Designing a minibinder against archaeal Gar1

The binder covers a patch of beta strands and adjoining loops on Gar1, an archaeal H/ACA RNA-protein complex protein. Nonpolar side chains there lie beside charged and hydroxyl-bearing ones.

Target sequence: MRVIGEVISLPAPNMALIRVVSLPKIGDFVYTEKKHYRGKVVDILGPTSKPYVLIRFEKSPKVGWRVVSYGRRRGIRRI

Starting binder, a helical design of 81 residues: MSALERFLERLGLAAAPGRRALELLRRFFREDAAVMRAVEDMLAEISAEEFDRLLVGGEFYPTPRMRRFRELYLEARREAQ

On the target, the strands contribute I8, S9, L17, R19, D43, I44, L45 and Y52, while the loops supply P11, G46, P47, T48 and K50. All structures and binding outcomes here are computed rather than measured. Each variant is compared with the baseline, the best design up to that point.

1. Q: Imagine a variant that differs from the baseline only by M66->L, in helix 5. How would its affinity compare? A: Lower affinity is predicted. Both side chains touch target L45, but with leucine, binder E59 and T63 lose hydrogen bonds and binder E45 loses its salt bridge to target K50, although some new contacts form. The shorter, branched side chain may seat the binder differently. M66 stays.

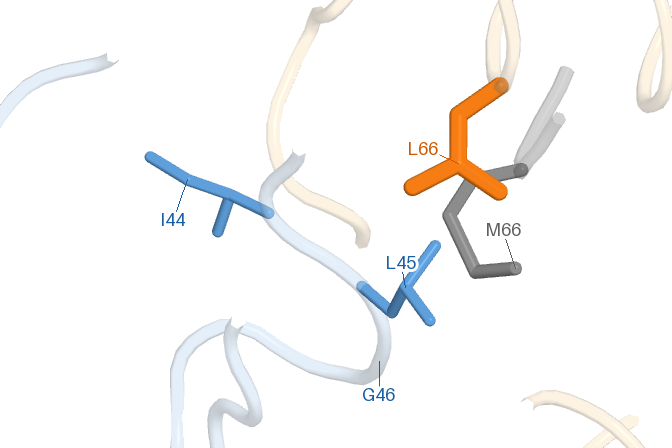
M66->L beside target I44, L45 and G46, with the old side chain gray, the new one orange and target residues blue. Each close-up shows one of several predicted models, with close polar atoms joined by dashes; some don't hold up in repeat predictions, and the text doesn't count them.

2. Q: Is the effect of the loop mutation Y61->V on affinity positive, negative or null? A: Positive, as modelled. Tyrosine spreads across target L23, I44, P47, T48 and P51. Valine keeps I44, T48 and the backbone hydrogen bond with target G46, and adds target L45. A compact side chain may fit this edge more snugly, outweighing the lost ring contacts and a lost salt bridge between binder E45 and target K50. V61 joins the baseline.

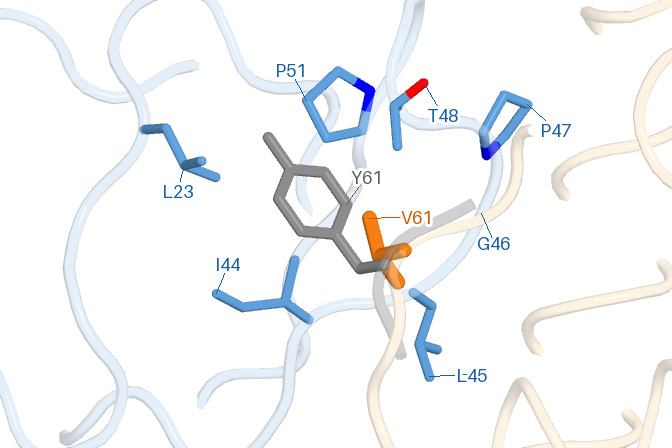
Y61->V with target L23, I44 to T48, and P51.

3. Q: Would F60->Y, in the same loop, be considered an affinity-maturing change? A: No, it is predicted to erode affinity. Phenylalanine lies against target G46 and P47, whereas tyrosine only grazes them. Binder E59 also loses a hydrogen bond to target T48, and binder V61 loses target L45. The added hydroxyl probably suits this nonpolar spot poorly and disturbs the loop. F60 stays.

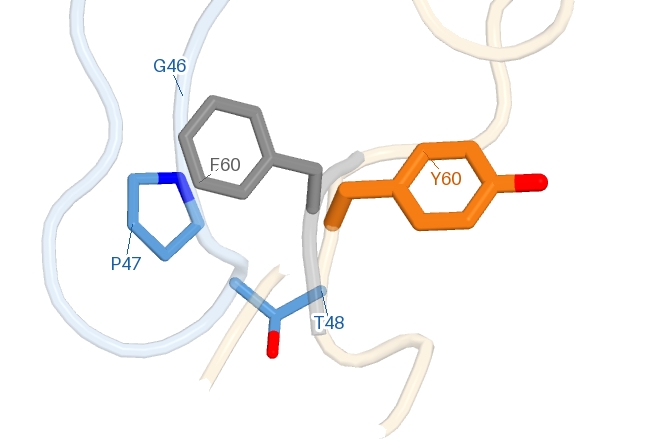
F60->Y next to target G46, P47 and T48.

4. Q: Is E45->W, in helix 3, expected to increase affinity? A: No, a decrease is expected. The binder's glutamate touches target I8, forms a salt bridge with target R19 and hydrogen-bonds to target Y52. Tryptophan rests against I8 and R19 but makes neither polar interaction, and its bulk apparently cannot compensate. The baseline keeps E45.

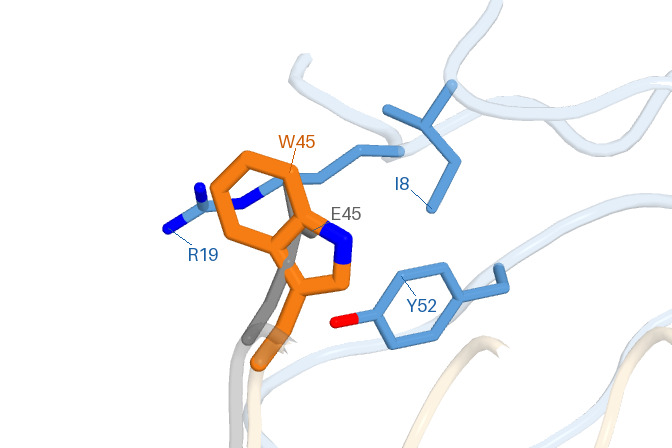
E45->W among target I8, R19 and Y52.

5. Q: What is the net effect on binding of L54->E, in the binder's helix 4? A: A net loss is predicted. Both residues contact target P47, so lost contacts do not explain it. A plausible reason is that a carboxylate beside a proline ring sheds water without finding a charged partner. The binder keeps L54.

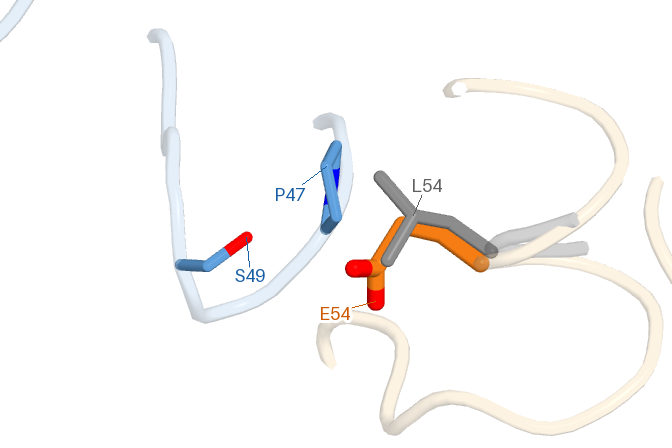
L54->E near target P47 and S49.

6. Q: Is the binder improved by M42->R, in helix 3? A: It appears not, as predicted binding is far worse. Methionine nestles against target L45, G46 and Y52. With arginine, no reliable bound arrangement emerges, so its contacts cannot be described. This largely nonpolar site probably has trouble accommodating a long, charged side chain. M42 is retained.

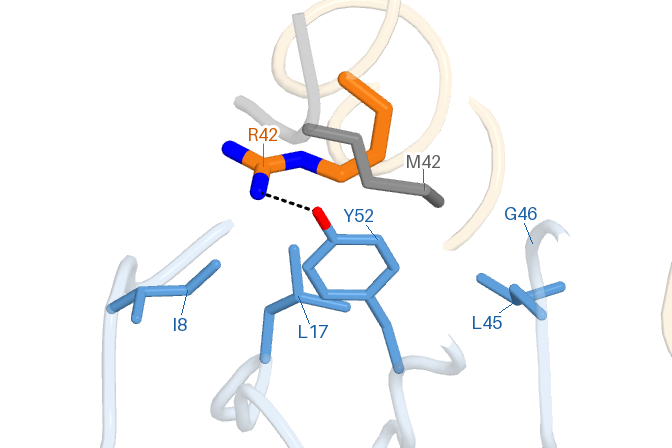
M42->R with target I8, L17, L45, G46 and Y52.

7. Q: How would affinity compare if the only mutation were E50->Y, in helix 4? A: It is predicted to be lower. The glutamate has no lasting contact with the target, while tyrosine gains a hydrogen bond to target S49. The contacts leave the loss unexplained, but they show that an extra hydrogen bond need not improve a design. E50 stays.

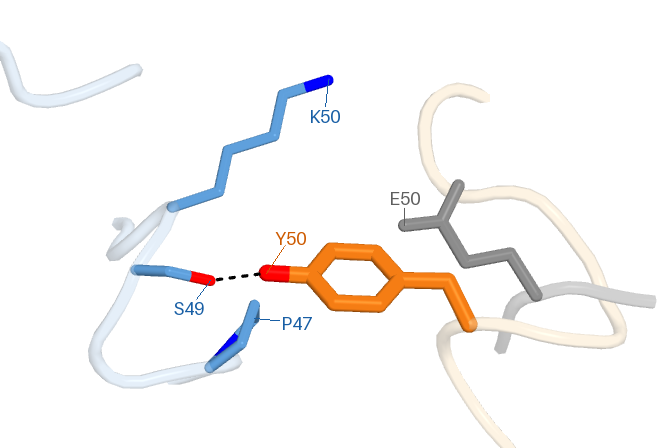
E50->Y near target P47, S49 and K50.

8. Q: Does V39->M, in helix 3, have a positive, negative or null effect on affinity? A: The computed effect is positive. Neither residue touches the target consistently, and the only new contact is closer packing of binder R65 against target D43. Any benefit is likely indirect: methionine favors helices more than valine does and may improve the binder's internal packing. M39 joins V61 in the baseline.

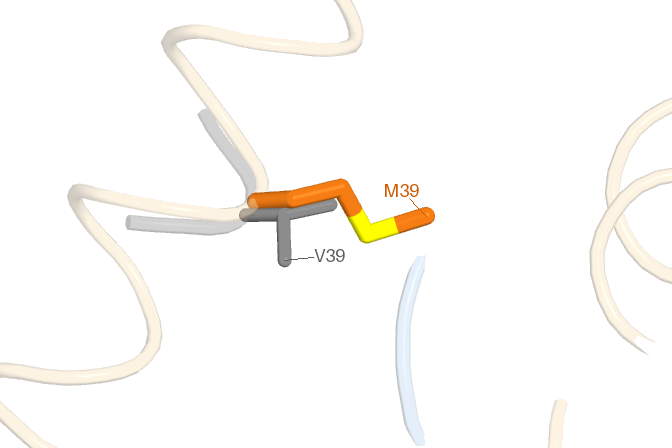
V39->M, with no target residue close enough to be drawn.

9. Q: Would V61->Y, restoring the original loop residue, mature affinity? A: No, predicted affinity erodes. Tyrosine keeps target I44, T48 and the backbone bond with target G46, and it reaches target L23, but it gives up target L45. The preference for valine thus holds with binder M39 present, perhaps because sitting close to L45 matters more than reach. V61 remains.

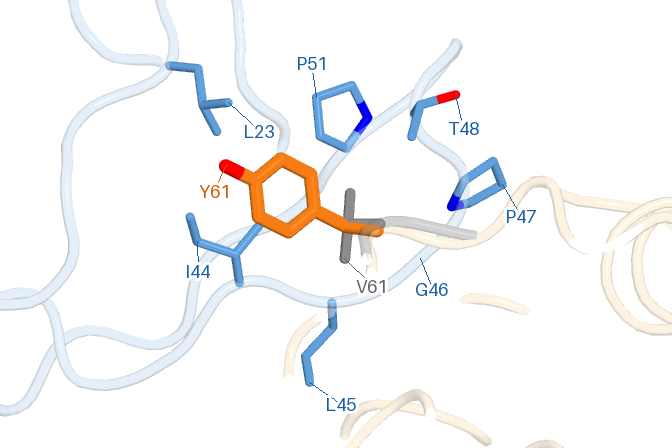
V61->Y with target L23, I44 to T48, and P51.

10. Q: Should L54->Y, in helix 4, increase affinity? A: No, essentially no change is expected. Tyrosine preserves leucine's contact with target P47 and adds a hydrogen bond to target S49, without evident benefit. Taken with the glutamate variant, this suggests that the position needs a nonpolar surface against the proline but tolerates different shapes. The baseline keeps L54.

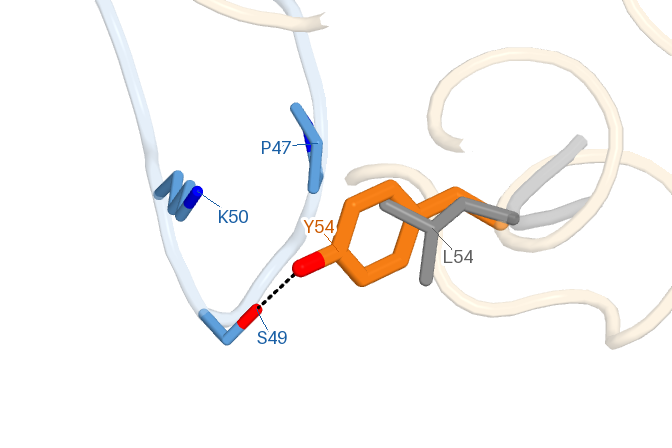
L54->Y beside target P47, S49 and K50.

11. Q: What does D41->N, in helix 3, do to binding overall? A: No net effect is predicted. Aspartate and asparagine both touch target S9 and hydrogen-bond to it. They are similar in size, so the negative charge seems dispensable while that bond survives. D41 is kept.

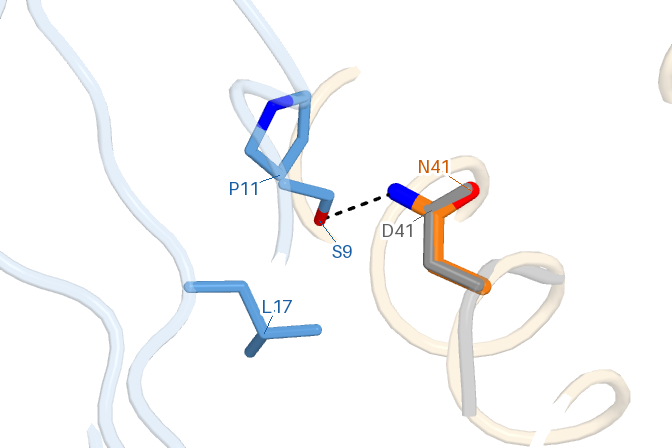
D41->N near target S9, P11 and L17.

12. Q: Does the loop mutation V61->F improve the binder? A: It appears not, since modelled binding worsens. Phenylalanine touches target L23, I44, P47, T48 and P51 and retains the backbone bond with target G46, yet like tyrosine it misses target L45. Because both aromatics fall short of valine, the ring itself is a likelier cause than tyrosine's hydroxyl. V61 stays.

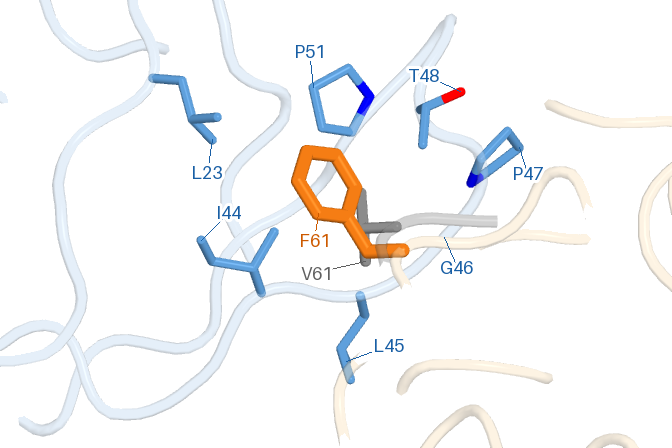
V61->F with target L23, I44 to T48, and P51.

13. Q: Imagine the baseline with only E45->K, in helix 3. How would its affinity compare? A: Lower affinity is predicted. Glutamate touches target I8, pairs with target R19, and hydrogen-bonds to target Y52 and the backbone of target K50. Lysine merely brushes Y52, and binder I46 loses target K50. Charge repulsion may contribute, but neutral tryptophan also fares worse, so losing the carboxylate is the likely common cause. E45 remains.

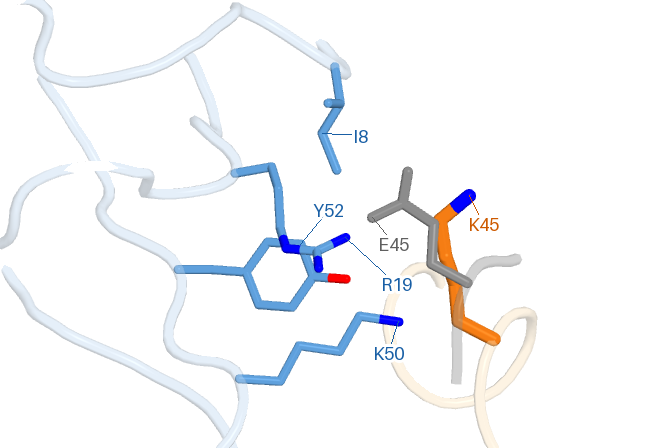
E45->K among target I8, R19, K50 and Y52.

14. Q: Is the effect of the loop mutation E59->R positive, negative or null? A: Null, according to the prediction. Both residues make the same backbone-mediated hydrogen bonds with target T48, which probably explains why reversing the charge is tolerated. Binder R65 loses its packing against target D43, at no apparent cost. The baseline keeps E59.

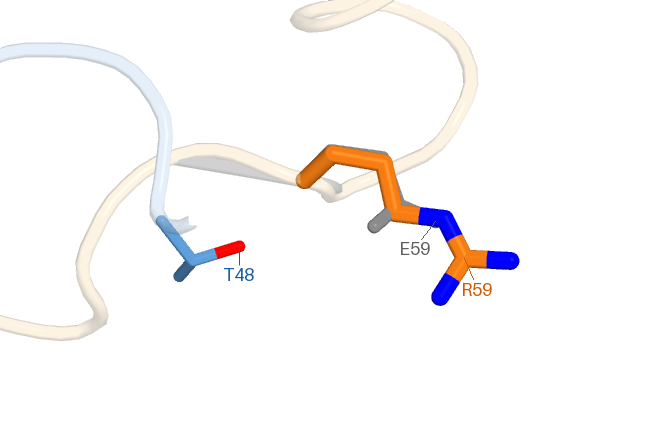
E59->R beside target T48.

15. Q: Would F60->E, in the binder's loop, count as affinity-maturing? A: No, predicted affinity erodes sharply. The ring's contacts with target G46 and P47 disappear. The new glutamate takes over the backbone-to-backbone bond with target T48 from binder E59, which now touches target P47, as does binder F51. The loop seems to slip without its nonpolar anchor, and the rearranged contacts do not make up for it. F60 stays.

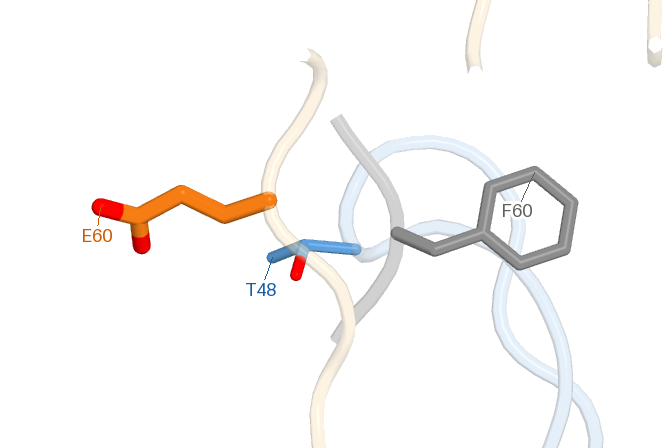
F60->E beside target T48, with the old binder laid onto the new pose.

16. Q: Is M42->A, in helix 3, expected to raise affinity? A: No, a large decrease is expected. Alanine keeps contact with target Y52 but cannot reach target L45 and G46 as methionine does, presumably leaving a gap. Together with the arginine variant, this suggests that the site needs both bulk and nonpolar character. M42 is retained.

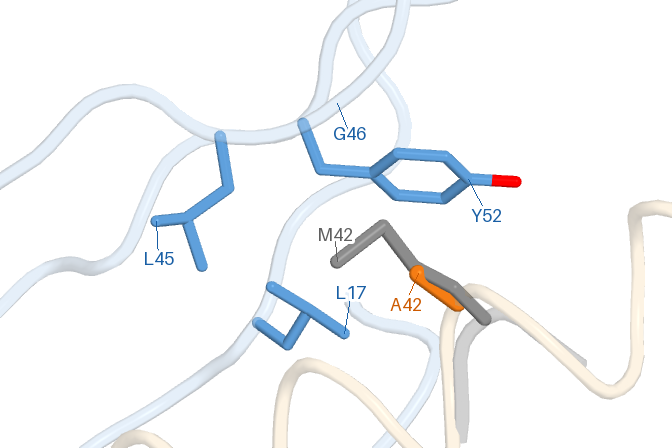
M42->A with target L17, L45, G46 and Y52.

The best design overall carries V39->M/Y61->V. It is predicted to bind far better than the starting binder, and its interface is modelled with confidence.

Final sequence: MSALERFLERLGLAAAPGRRALELLRRFFREDAAVMRAMEDMLAEISAEEFDRLLVGGEFVPTPRMRRFRELYLEARREAQ

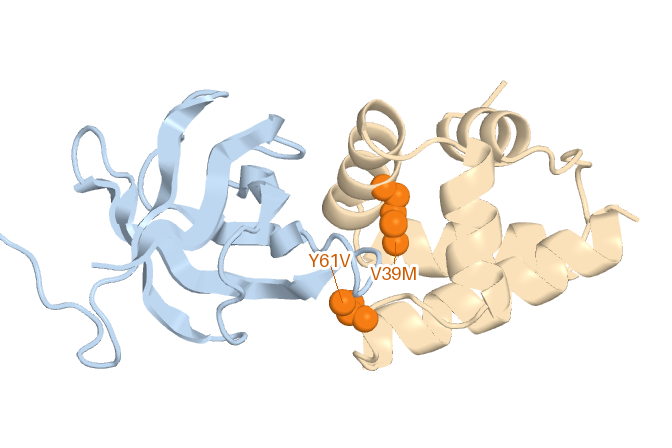
The final complex, with the target pale blue, the binder pale orange and the side chains that differ from the start as orange spheres.

What this target wants from a binder, as far as the predictions go, is close nonpolar packing around its L45, G46, P47 and Y52. Binder M42 and F60 appear to carry that interface. The predictions favor methionine at binder position 42 and phenylalanine at 60, supported by compact valine at 61, methionine at 66, and leucine or tyrosine at 54. Away from the interface, they prefer methionine to valine at 39.

Among polar contacts, they favor glutamate at binder position 45, facing target R19 and Y52, and backbone hydrogen bonds from the binder's loop to target G46 and T48. Charge matters little at binder positions 41 and 59 in the variants tried.

The predictions argue most strongly against arginine or alanine at binder position 42 and glutamate at 60. They also disfavor aromatic rings at 61, tyrosine at 50 or 60, glutamate at 54, leucine at 66, and tryptophan or lysine at 45.